A nanobody at a tryptophan-centered site on an arachnid Ig-like domain

The most distinctive feature of this site is a tryptophan lying open on the surface of a β-strand, where a binder can reach its broad, flat, greasy side chain. The protein that carries it is an Ig-like domain-containing protein from Arachnida, and the stretch used here may be only one domain of it. The binder is a nanobody, a single antibody domain that recognizes its target mostly through three loops, CDR1, CDR2 and CDR3.

Target: MRMHALLVPALRLAKLDVSSAVIRGEPAWLNCSYTLEGDELYSVKWYKNNVEFYRFLPTDRPPGQKYDLQGVYVDLDQSVEGYVYLKRTDLNTEGVYRCEVSAEAPSFQTVREEKEVRVYGKSL
Starting binder: QVQLQESGGGLVQAGGSLRLSCAASGSILDSDILTWYRQAPGKQREWVATMFTKRLKKYASSVEGRFTLSRDNAKNTVYLQMNSLKPEDTAVYYCNLRKDSEFYWGQGTQVTVSS

Modelled complex:
Amino acid sequence: MRMHALLVPALRLAKLDVSSAVIRGEPAWLNCSYTLEGDELYSVKWYKNNVEFYRFLPTDRPPGQKYDLQGVYVDLDQSVEGYVYLKRTDLNTEGVYRCEVSAEAPSFQTVREEKEVRVYGKSL
Amino acid sequence: QVQLQESGGGLVQAGGSLRLSCAASGSILDSDILTWYRQAPGKQREWVATMFTKRLKKYASSVEGRFTLSRDNAKNTVYLQMNSLKPEDTAVYYCNLRKDSEFYWGQGTQVTVSS
């Protein structure tokens, strides 16, 4: 396929907004924003240290799902798409967080980014 | 450092409407997340609604269809339009802003819905 960059919409990851430093015991947001550019969203998934703990599939009912993972306490009611609310954090929250966004037609692209999160105590 | 100020609370009869404002002392960016919570006397604080972006919003089931979030970037303000108010909506309403991994809270505004 010959691509004309100005004419073909393309999935891209717009921002991975994850704090590199989290204060122990406080809630946190994991924000993964993306630009579909005419694609349909297939899925958004979040991983900590390569273990999936959250997925959002628009076609599922409910579209958001979480999976138990120590240190990762997702509140699905306050979460949607690539925006995940962690209702609390602890020392096990520390790790490498990866967001993976997959589009359907026409591109069928998958994009991903990751960031290390460190957890600090209240005495910092 | 961001300061938040809620306003627009008051006394209203059931079925009425109010618009709450949450004004920030600095810019509210697209990456910032603004959330409304409420707390009735003797109850725990309850999530009401979150604005993730101008176009992506989520509401608690108890308020969905009655409450609407909007924002005015020029005024660094997010609004909660509350329609079809019920006595059970009576609470102090707080806005919360997540910015640069920090959480900022307003002082709250009282909403009282009389039957």
């Amino acid at each position: 396929m010959r691509m004309h960059a100005l004419l073909v919409p393309a999935l891209r990851l717009a921002k991975l907004d994850v704090s590199s430093a989290v204060i122990r015991g406080e809630p946190a947001w994991l924000n993964c924003s993306y630009t579909l550019e005419g694609d349909e969203l297939y899925s958004v998934k979040w991983y900590k240290n390569n273990v999936e703990f959250y997925r959002f599939l628009p076609t599922d009912r409910p579209p958001g799902q979480k999976y138990d993972l120590q240190g990762v306490y997702v509140d699905l009611d306050q979460s949607v798409e690539g925006y995940v609310y962690l209702k609390r954090t602890d020392l096990n929250t520390e790790g490498v967080y990866r967001c993976e966004v997959s589009a359907e037609a026409p591109s069928f692209q998958t994009v991903r980014e990751e960031k290390e999160v460190r957890v600090y105590g209240k005495s910092l | 450092q961001v300061q938040l100020q809620e306003s627009g609370g008051g006394l209203v009869q059931a079925g009425g409407s109010l618009r709450l404002s949450c004004a920030a002392s600095g810019s509210i960016l697209d990456s910032d997340i603004l959330t409304w919570y409420r707390q009735a006397p003797g109850k725990q604080r309850e999530w009401v609604a979150t604005m993730f972006t101008k176009r992506l919003k989520k509401y608690a089931s108890s308020v969905e269809g009655r409450f609407t979030l909007s924002r005015d970037n020029a005024k660094n303000t997010v609004y909660l339009q509350m329609n079809s108010l019920k006595p059970e909506d009576t609470a102090v309403y707080y806005c919360n802003l997540r910015k640069d991994s920090e959480f900022y809270w307003g002082q709250g505004t009282q909403v009282t819905v009389s039957s």

Residues are numbered sequentially along each chain, not by an antibody scheme. All structures and binding effects described here are computed; nothing has been measured.

The tryptophan is W29 of the target. In the starting model, the binder's I33 (CDR1), F52 (CDR2), and R98 and F103 (both CDR3) all lie against it. R98 also forms a salt bridge with the target's D17. To one side, the binder's L56 covers the target's V80, E81 and Y83, while its K58 hydrogen-bonds to the backbone of L76, D77 and S79. Framework residues Y37 and W47 reach Q78, and W47 also meets D77. At the edges, the binder's S31 bonds to K15 and S101 to S19.

Each variant below is made from the template, the best design so far, and replaces it only if it is predicted to bind better. Most variants carry two mutations, so an outcome belongs to the pair.

F52Y/R98K, binder against the target: a large predicted regression from the template, which stays as it was. F52 rests on W29, V80 and Y83, and R98 pairs with D17 beside W29. The model can't place either new side chain with confidence. Tyrosine keeps the ring and lysine keeps the positive charge, so simple chemistry doesn't explain the size of the drop.

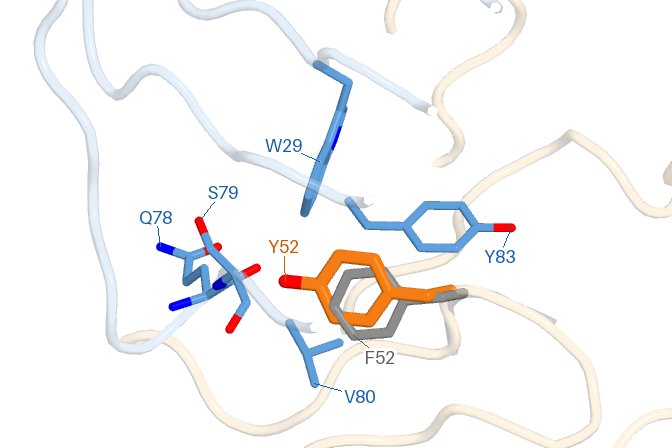
Close-up of F52Y near W29, Q78, S79, V80 and Y83 of the target (blue), with the old side chain in gray and the new one in orange, laid onto the earlier pose. Throughout, dashed lines are the polar contacts of just the one model drawn; the description keeps to bonds found in a majority of the models.

What happens to predicted binding with T50Y/K58Y is that it goes down, and by a lot. The template is kept. In CDR2, T50 only grazes the target's W29 and Q78, whereas K58 holds the backbone of L76, D77 and S79 and lies against D77. No reliable position emerges for either tyrosine. One plausible factor is that Y58 lacks the positive charge that lysine places beside the acidic D77.

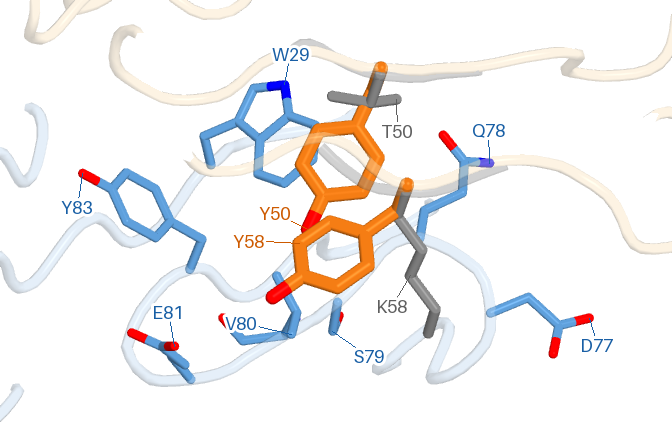
Close-up of T50Y and K58Y, laid onto the earlier pose, with W29, D77, Q78, S79, V80, E81 and Y83 of the target.

The likely effect of S31R/F52D is that binding gets much weaker, so the template doesn't change. S31 in CDR1 hydrogen-bonds to the target's K15, and F52 covers W29, V80 and Y83. The model is unsure where both replacements go. R31 would bring a positive charge toward the already positive K15, which may cause repulsion, though D52 is just as drastic a change and the pair can't be separated.

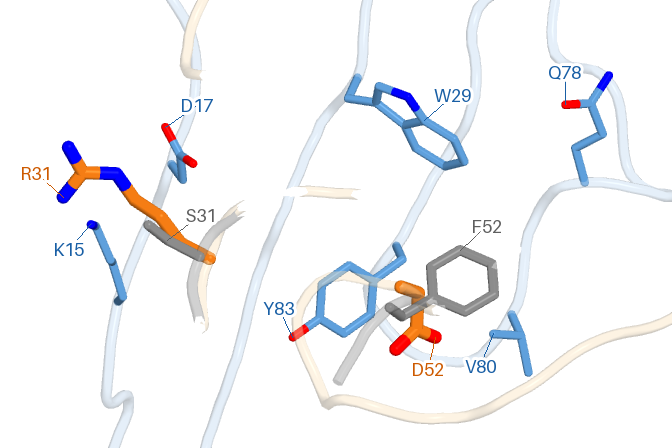
Close-up of S31R and F52D, laid onto the earlier pose, with K15, D17, W29, Q78, V80 and Y83 of the target.

L56Y/F103I, effect: predicted to be strongly unfavorable for binding, leaving the template in place. Here the model does show a pose, but a shifted one. Y56 still meets the target's V80 and E81 and adds its F56, but loses Y83. I103 no longer holds on to P27, A28 and W29, as F103 did. Around them, I33 and F52 both leave W29, and Y37 loses its bond to Q78. New contacts appear too: the backbone of S31 bonds to N31, F52 meets Q78 and R98 meets Y83. Isoleucine has no aromatic ring to set against W29, which may contribute.

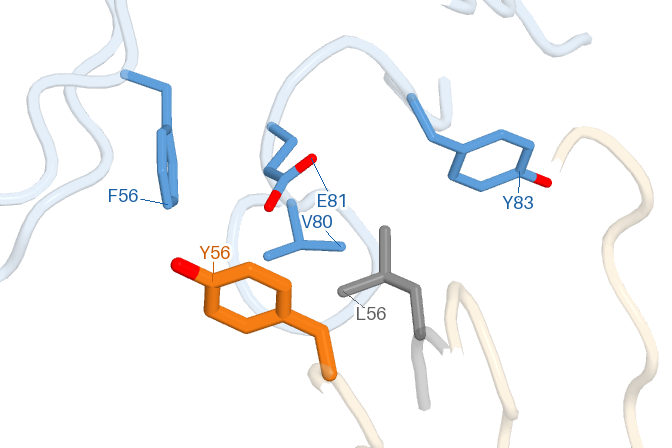
Close-up of L56Y with F56, V80, E81 and Y83 of the target.

T50P/L56A, binder against the target: another large predicted regression, and the template carries on. T50 has only light contact with W29 and Q78, while L56 covers V80, E81 and Y83. Neither substitute gets a dependable position. Alanine is much smaller than leucine, so A56 probably leaves part of that patch uncovered, but the proline at 50 could matter as much.

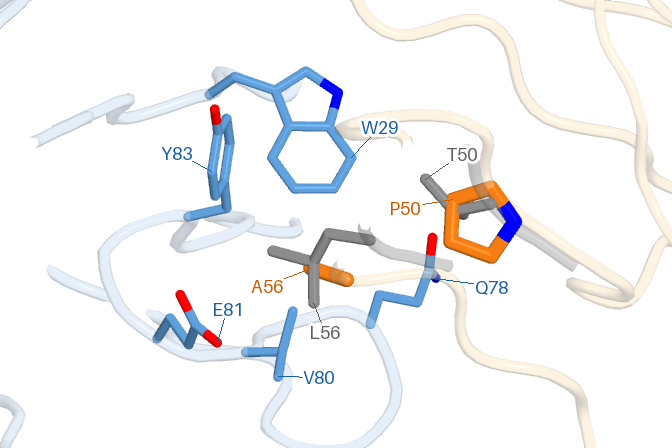
Close-up of T50P and L56A, laid onto the earlier pose, with W29, Q78, V80, E81 and Y83 of the target.

What happens to predicted binding with S31K/F52Y is that it goes down sharply, and the template stands. S31 bonds to the target's K15, and F52 sits over W29, V80 and Y83. The predicted placement of both new side chains is too uncertain to read. As with arginine, a lysine at 31 would put like charges near each other, a possible reason for the loss.

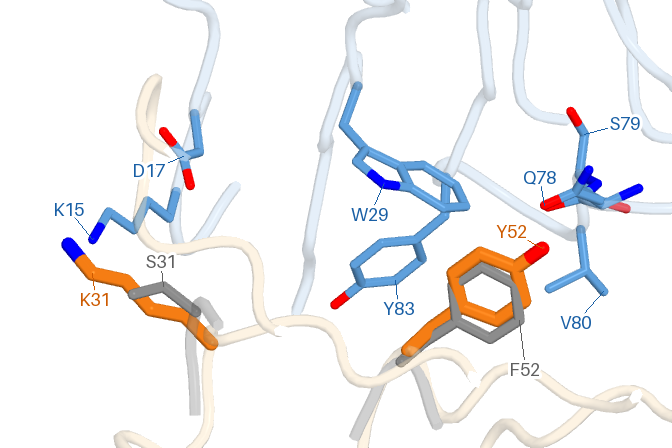
Close-up of S31K and F52Y, laid onto the earlier pose, with K15, D17, W29, Q78, S79, V80 and Y83 of the target.

The likely effect of S101Y/F103V is that binding gets much weaker, so the design to beat is still the starting one. Both positions are in CDR3: S101 hydrogen-bonds to the target's S19, and F103 covers P27, A28 and W29. The model gives no trustworthy arrangement for the new pair. Valine is smaller than phenylalanine and has no ring, so it would probably cover W29 less well, though the bulky Y101 may also be at fault.

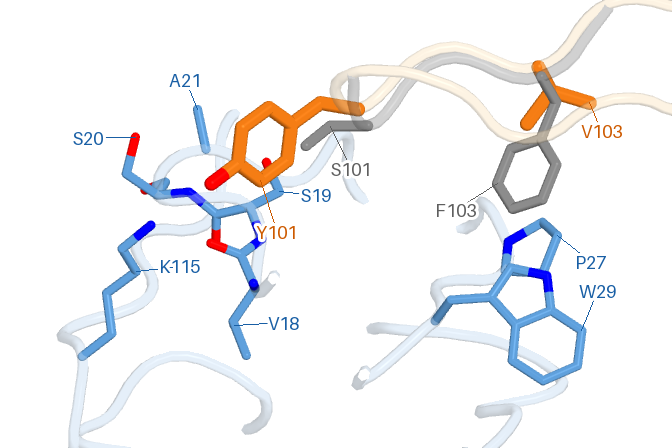
Close-up of S101Y and F103V, laid onto the earlier pose, with V18, S19, S20, A21, P27, W29 and K115 of the target.

I33M/L56W, effect: predicted to be strongly unfavorable for binding, with no change of template. I33 lies against W29 and Y83, and L56 against V80, E81 and Y83. Both replacements are nonpolar, yet neither is modeled with any certainty. Tryptophan is far bulkier than leucine and may not fit in the space L56 occupies; the methionine's share is unknown.

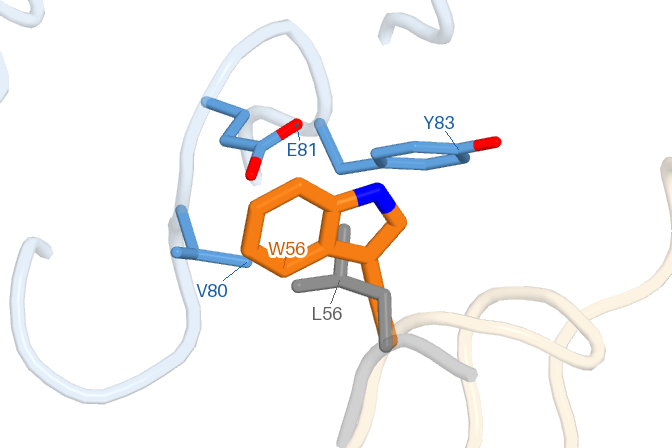
Close-up of L56W, laid onto the earlier pose, with V80, E81 and Y83 of the target.

S31R/F52L, binder against the target: a large predicted regression from the template, which is retained. R31 returns to the K15 contact, this time with a leucine in place of the ring that covers W29, V80 and Y83. Again the model doesn't commit to a position for either one. L52 is still greasy but no longer aromatic, which may make it a poorer partner for W29.

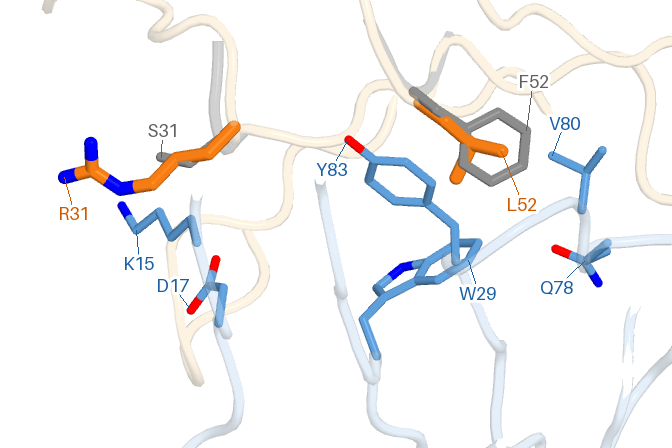
Close-up of S31R and F52L, laid onto the earlier pose, with K15, D17, W29, Q78, V80 and Y83 of the target.

What happens to predicted binding with S31Q/L56P is that it falls a long way, and the template is unchanged. S31 contacts K15, and L56 covers V80, E81 and Y83. Where the new side chains end up is unclear. Q31 adds no charge, so repulsion from K15 can't be the reason here. Proline stiffens the backbone, which could disturb CDR2.

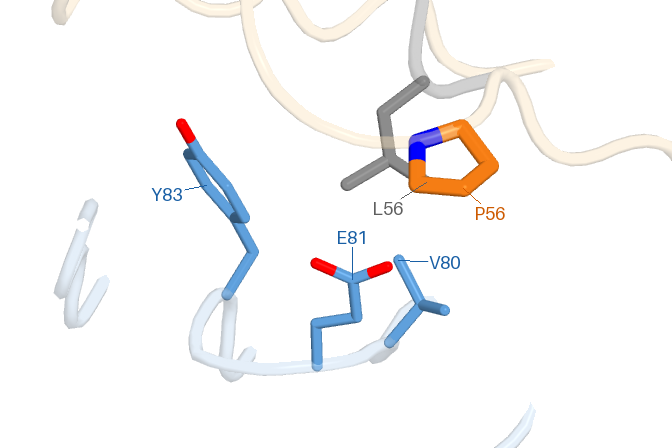
Close-up of L56P, laid onto the earlier pose, with V80, E81 and Y83 of the target.

The likely effect of T35K/L56Y is that binding gets much weaker, and the template holds. T35, at the end of CDR1, just brushes the target's W29 and Q78; L56 has its usual place over V80, E81 and Y83. Neither mutation yields a pose worth interpreting. K35 would bring a charge close to the greasy face of W29, a possible cost, but Y56 changes the neighboring patch at the same time.

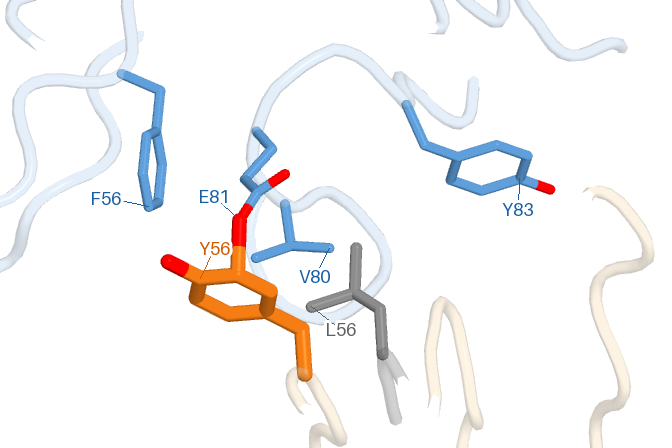
Close-up of L56Y with F56, V80, E81 and Y83 of the target.

I33T/K58R, effect: predicted to be strongly unfavorable for binding, so the template remains. I33 normally meets W29 and Y83, while K58 bonds to the backbone of L76, D77 and S79. In this variant the binder moves, and neither T33 nor R58 keeps a lasting hold on the target. F52 also leaves W29, and R98 loses its salt bridge with D17. Threonine is smaller and more polar than isoleucine, so it may anchor less well on W29.

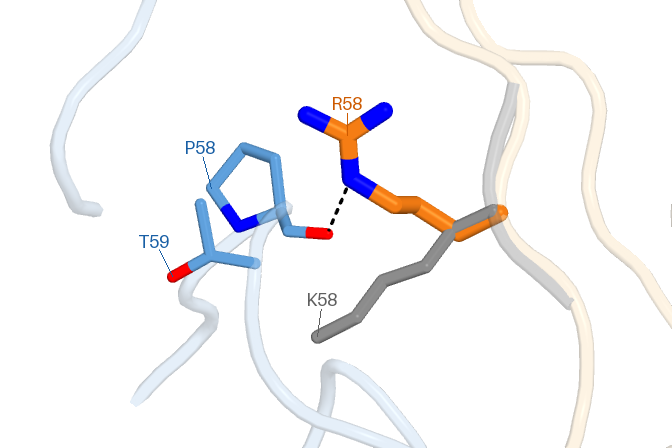
Close-up of K58R with P58 and T59 of the target, the old binder laid onto the new pose.

L56M/R98Q, binder against the target: a large predicted regression, with the template kept. The contacts look surprisingly healthy. M56 still covers V80, E81 and Y83, Q98 stays on W29 and hydrogen-bonds to it, and S101 gains a bond to D17. What disappears is the salt bridge from R98 to D17. Glutamine has no charge to replace it and little greasy surface to offer instead, which may be part of the reason.

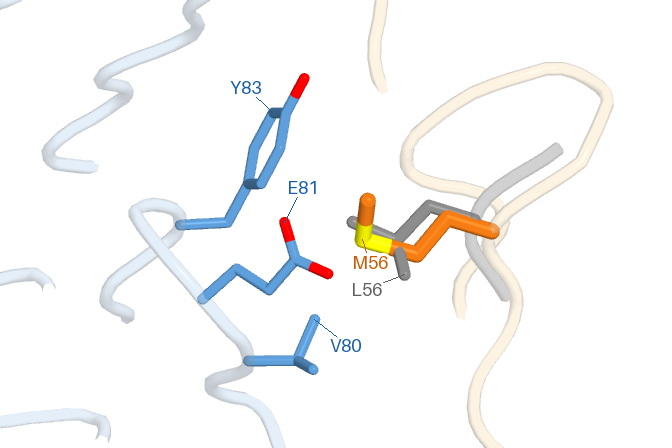
Close-up of L56M with V80, E81 and Y83 of the target.

What happens to predicted binding with L34V/S101G is that it goes up, and this variant becomes the new template. Residue 34, in CDR1, has no lasting contact with the target before or after. At 101 the hydrogen bond to S19 is gone, and the glycine only skims that residue. The listed contacts therefore don't explain the gain, and nothing here shows which mutation matters.

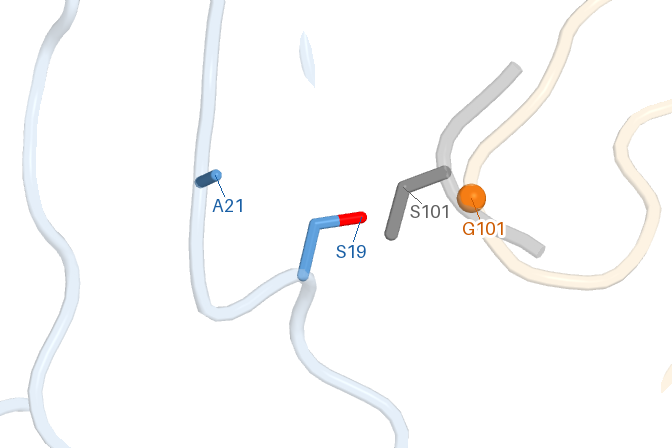
Close-up of S101G with S19 and A21 of the target.

The likely effect of F52L/R55Y is that binding gets much weaker, so the template with V34 and G101 stays. F52 covers W29, V80 and Y83, and nearby R55 forms a salt bridge with the target's E81. The model can't settle either replacement. Y55 has no positive charge to pair with E81, one plausible cost, while L52 again removes a ring facing W29.

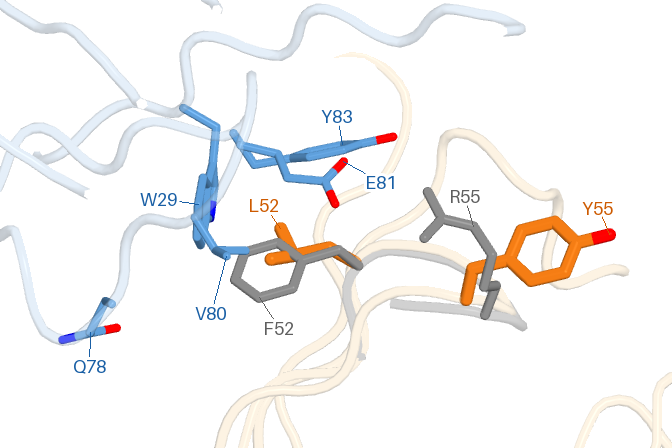
Close-up of F52L and R55Y, laid onto the earlier pose, with W29, Q78, V80, E81 and Y83 of the target.

I33D/K58R, effect: predicted to be strongly unfavorable for binding, and the template is not replaced. I33 touches W29 and Y83, and K58 holds the backbone of L76, D77 and S79. No firm position is found for D33 or R58. Aspartate would put a negative charge where a greasy side chain meets two aromatic ones, a likely mismatch.

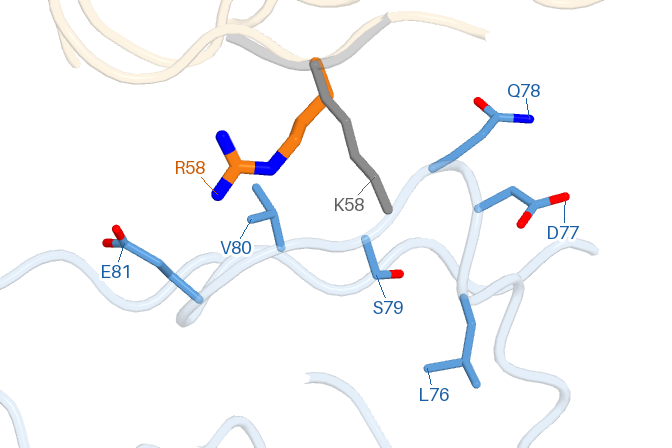
Close-up of K58R, laid onto the earlier pose, with L76, D77, Q78, S79, V80 and E81 of the target.

F52Y/R98W, binder against the target: a predicted improvement on the template, and the pair is carried forward. Y52 keeps F52's contacts with W29, V80 and Y83, adds Q78, and hydrogen-bonds to that residue's backbone. W98 gives up the salt bridge but still lies against D17 and W29. The extra aromatic surface and the new bond may both help. F52Y did poorly earlier beside R98K and S31K, so its effect seems to depend on its partner, on the V34/G101 background, or on both.

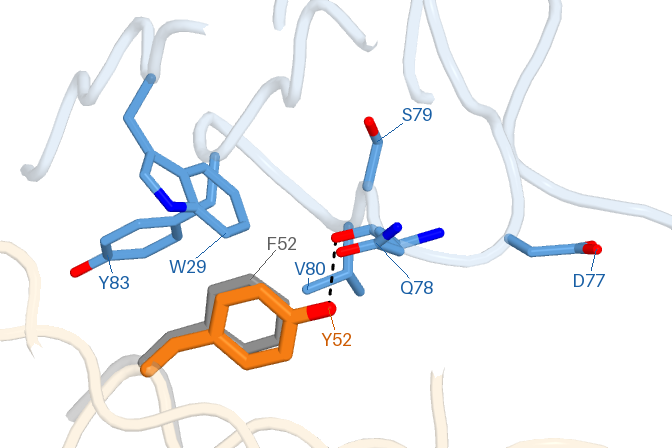
Close-up of F52Y with W29, D77, Q78, S79, V80 and Y83 of the target.

What happens to predicted binding with T35I/F103Y is that it goes down by a wide margin, so the template keeps Y52 and W98. I35 now rests on W29, and S31 regains its contact and hydrogen bond with K15. However, Y103 keeps only P27 and W29, where F103 also covered A28 and Y85, and Y37 loses its bond to Q78. Tyrosine's polar hydroxyl may suit this greasy spot less well than plain phenylalanine.

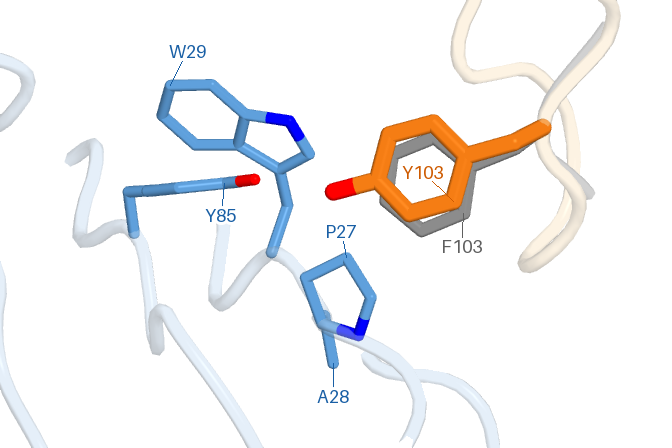
Close-up of F103Y with P27, A28, W29 and Y85 of the target.

The best design overall is therefore the starting nanobody with L34V, F52Y, R98W and S101G. It is predicted to bind far better than the start, with a confidently modeled interface.

Final binder: QVQLQESGGGLVQAGGSLRLSCAASGSILDSDIVTWYRQAPGKQREWVATMYTKRLKKYASSVEGRFTLSRDNAKNTVYLQMNSLKPEDTAVYYCNLWKDGEFYWGQGTQVTVSS

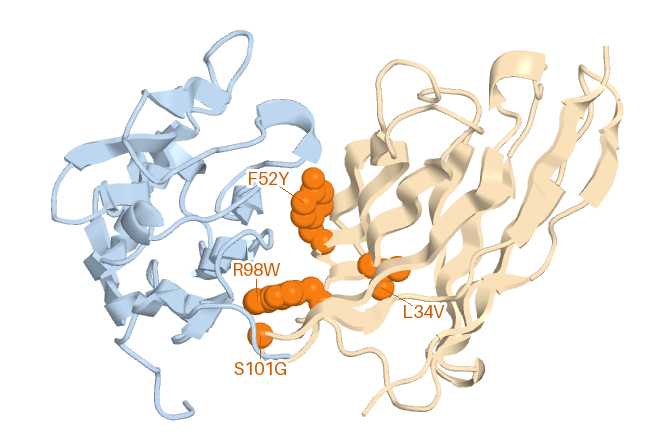
The whole final complex, with the target in pale blue, the binder in pale orange and the side chains that differ from the start as orange spheres.

What this target seems to want, first of all, is a greasy, largely aromatic cover for W29. The predictions favor phenylalanine at binder position 103, where isoleucine, valine and tyrosine all came with large losses. At 52 they favor an aromatic ring: leucine and aspartate did badly, while tyrosine did well only alongside W98. At 98, tryptophan is in the best design and the salt bridge to D17 is not, so that charge seems replaceable by aromatic surface, though not by glutamine in the pair tried. Isoleucine remains the favored choice at 33, over methionine, threonine and aspartate.

The second need is a good fit beside the tryptophan. Leucine at 56 covers V80, E81 and Y83, and every substitute tried, whether smaller, larger, stiffer or similar in size, was in a losing pair. Lysine at 58 holds the backbone of L76, D77 and S79. Arginine there did no better than tyrosine, so positive charge alone may not be enough. Y37 and W47, which reach Q78, were never varied and are best left alone.

At the edges, the predictions advise restraint. Arginine, lysine and glutamine at 31 all came with losses, and the first two add positive charge near K15. Threonine is the safer choice at 35 and 50, and arginine at 55, though the evidence is thin. Glycine at 101 is in the best design, which suggests that the bond to S19 is dispensable. Nearly all of this comes from paired mutations, so each preference is a lead to test one change at a time.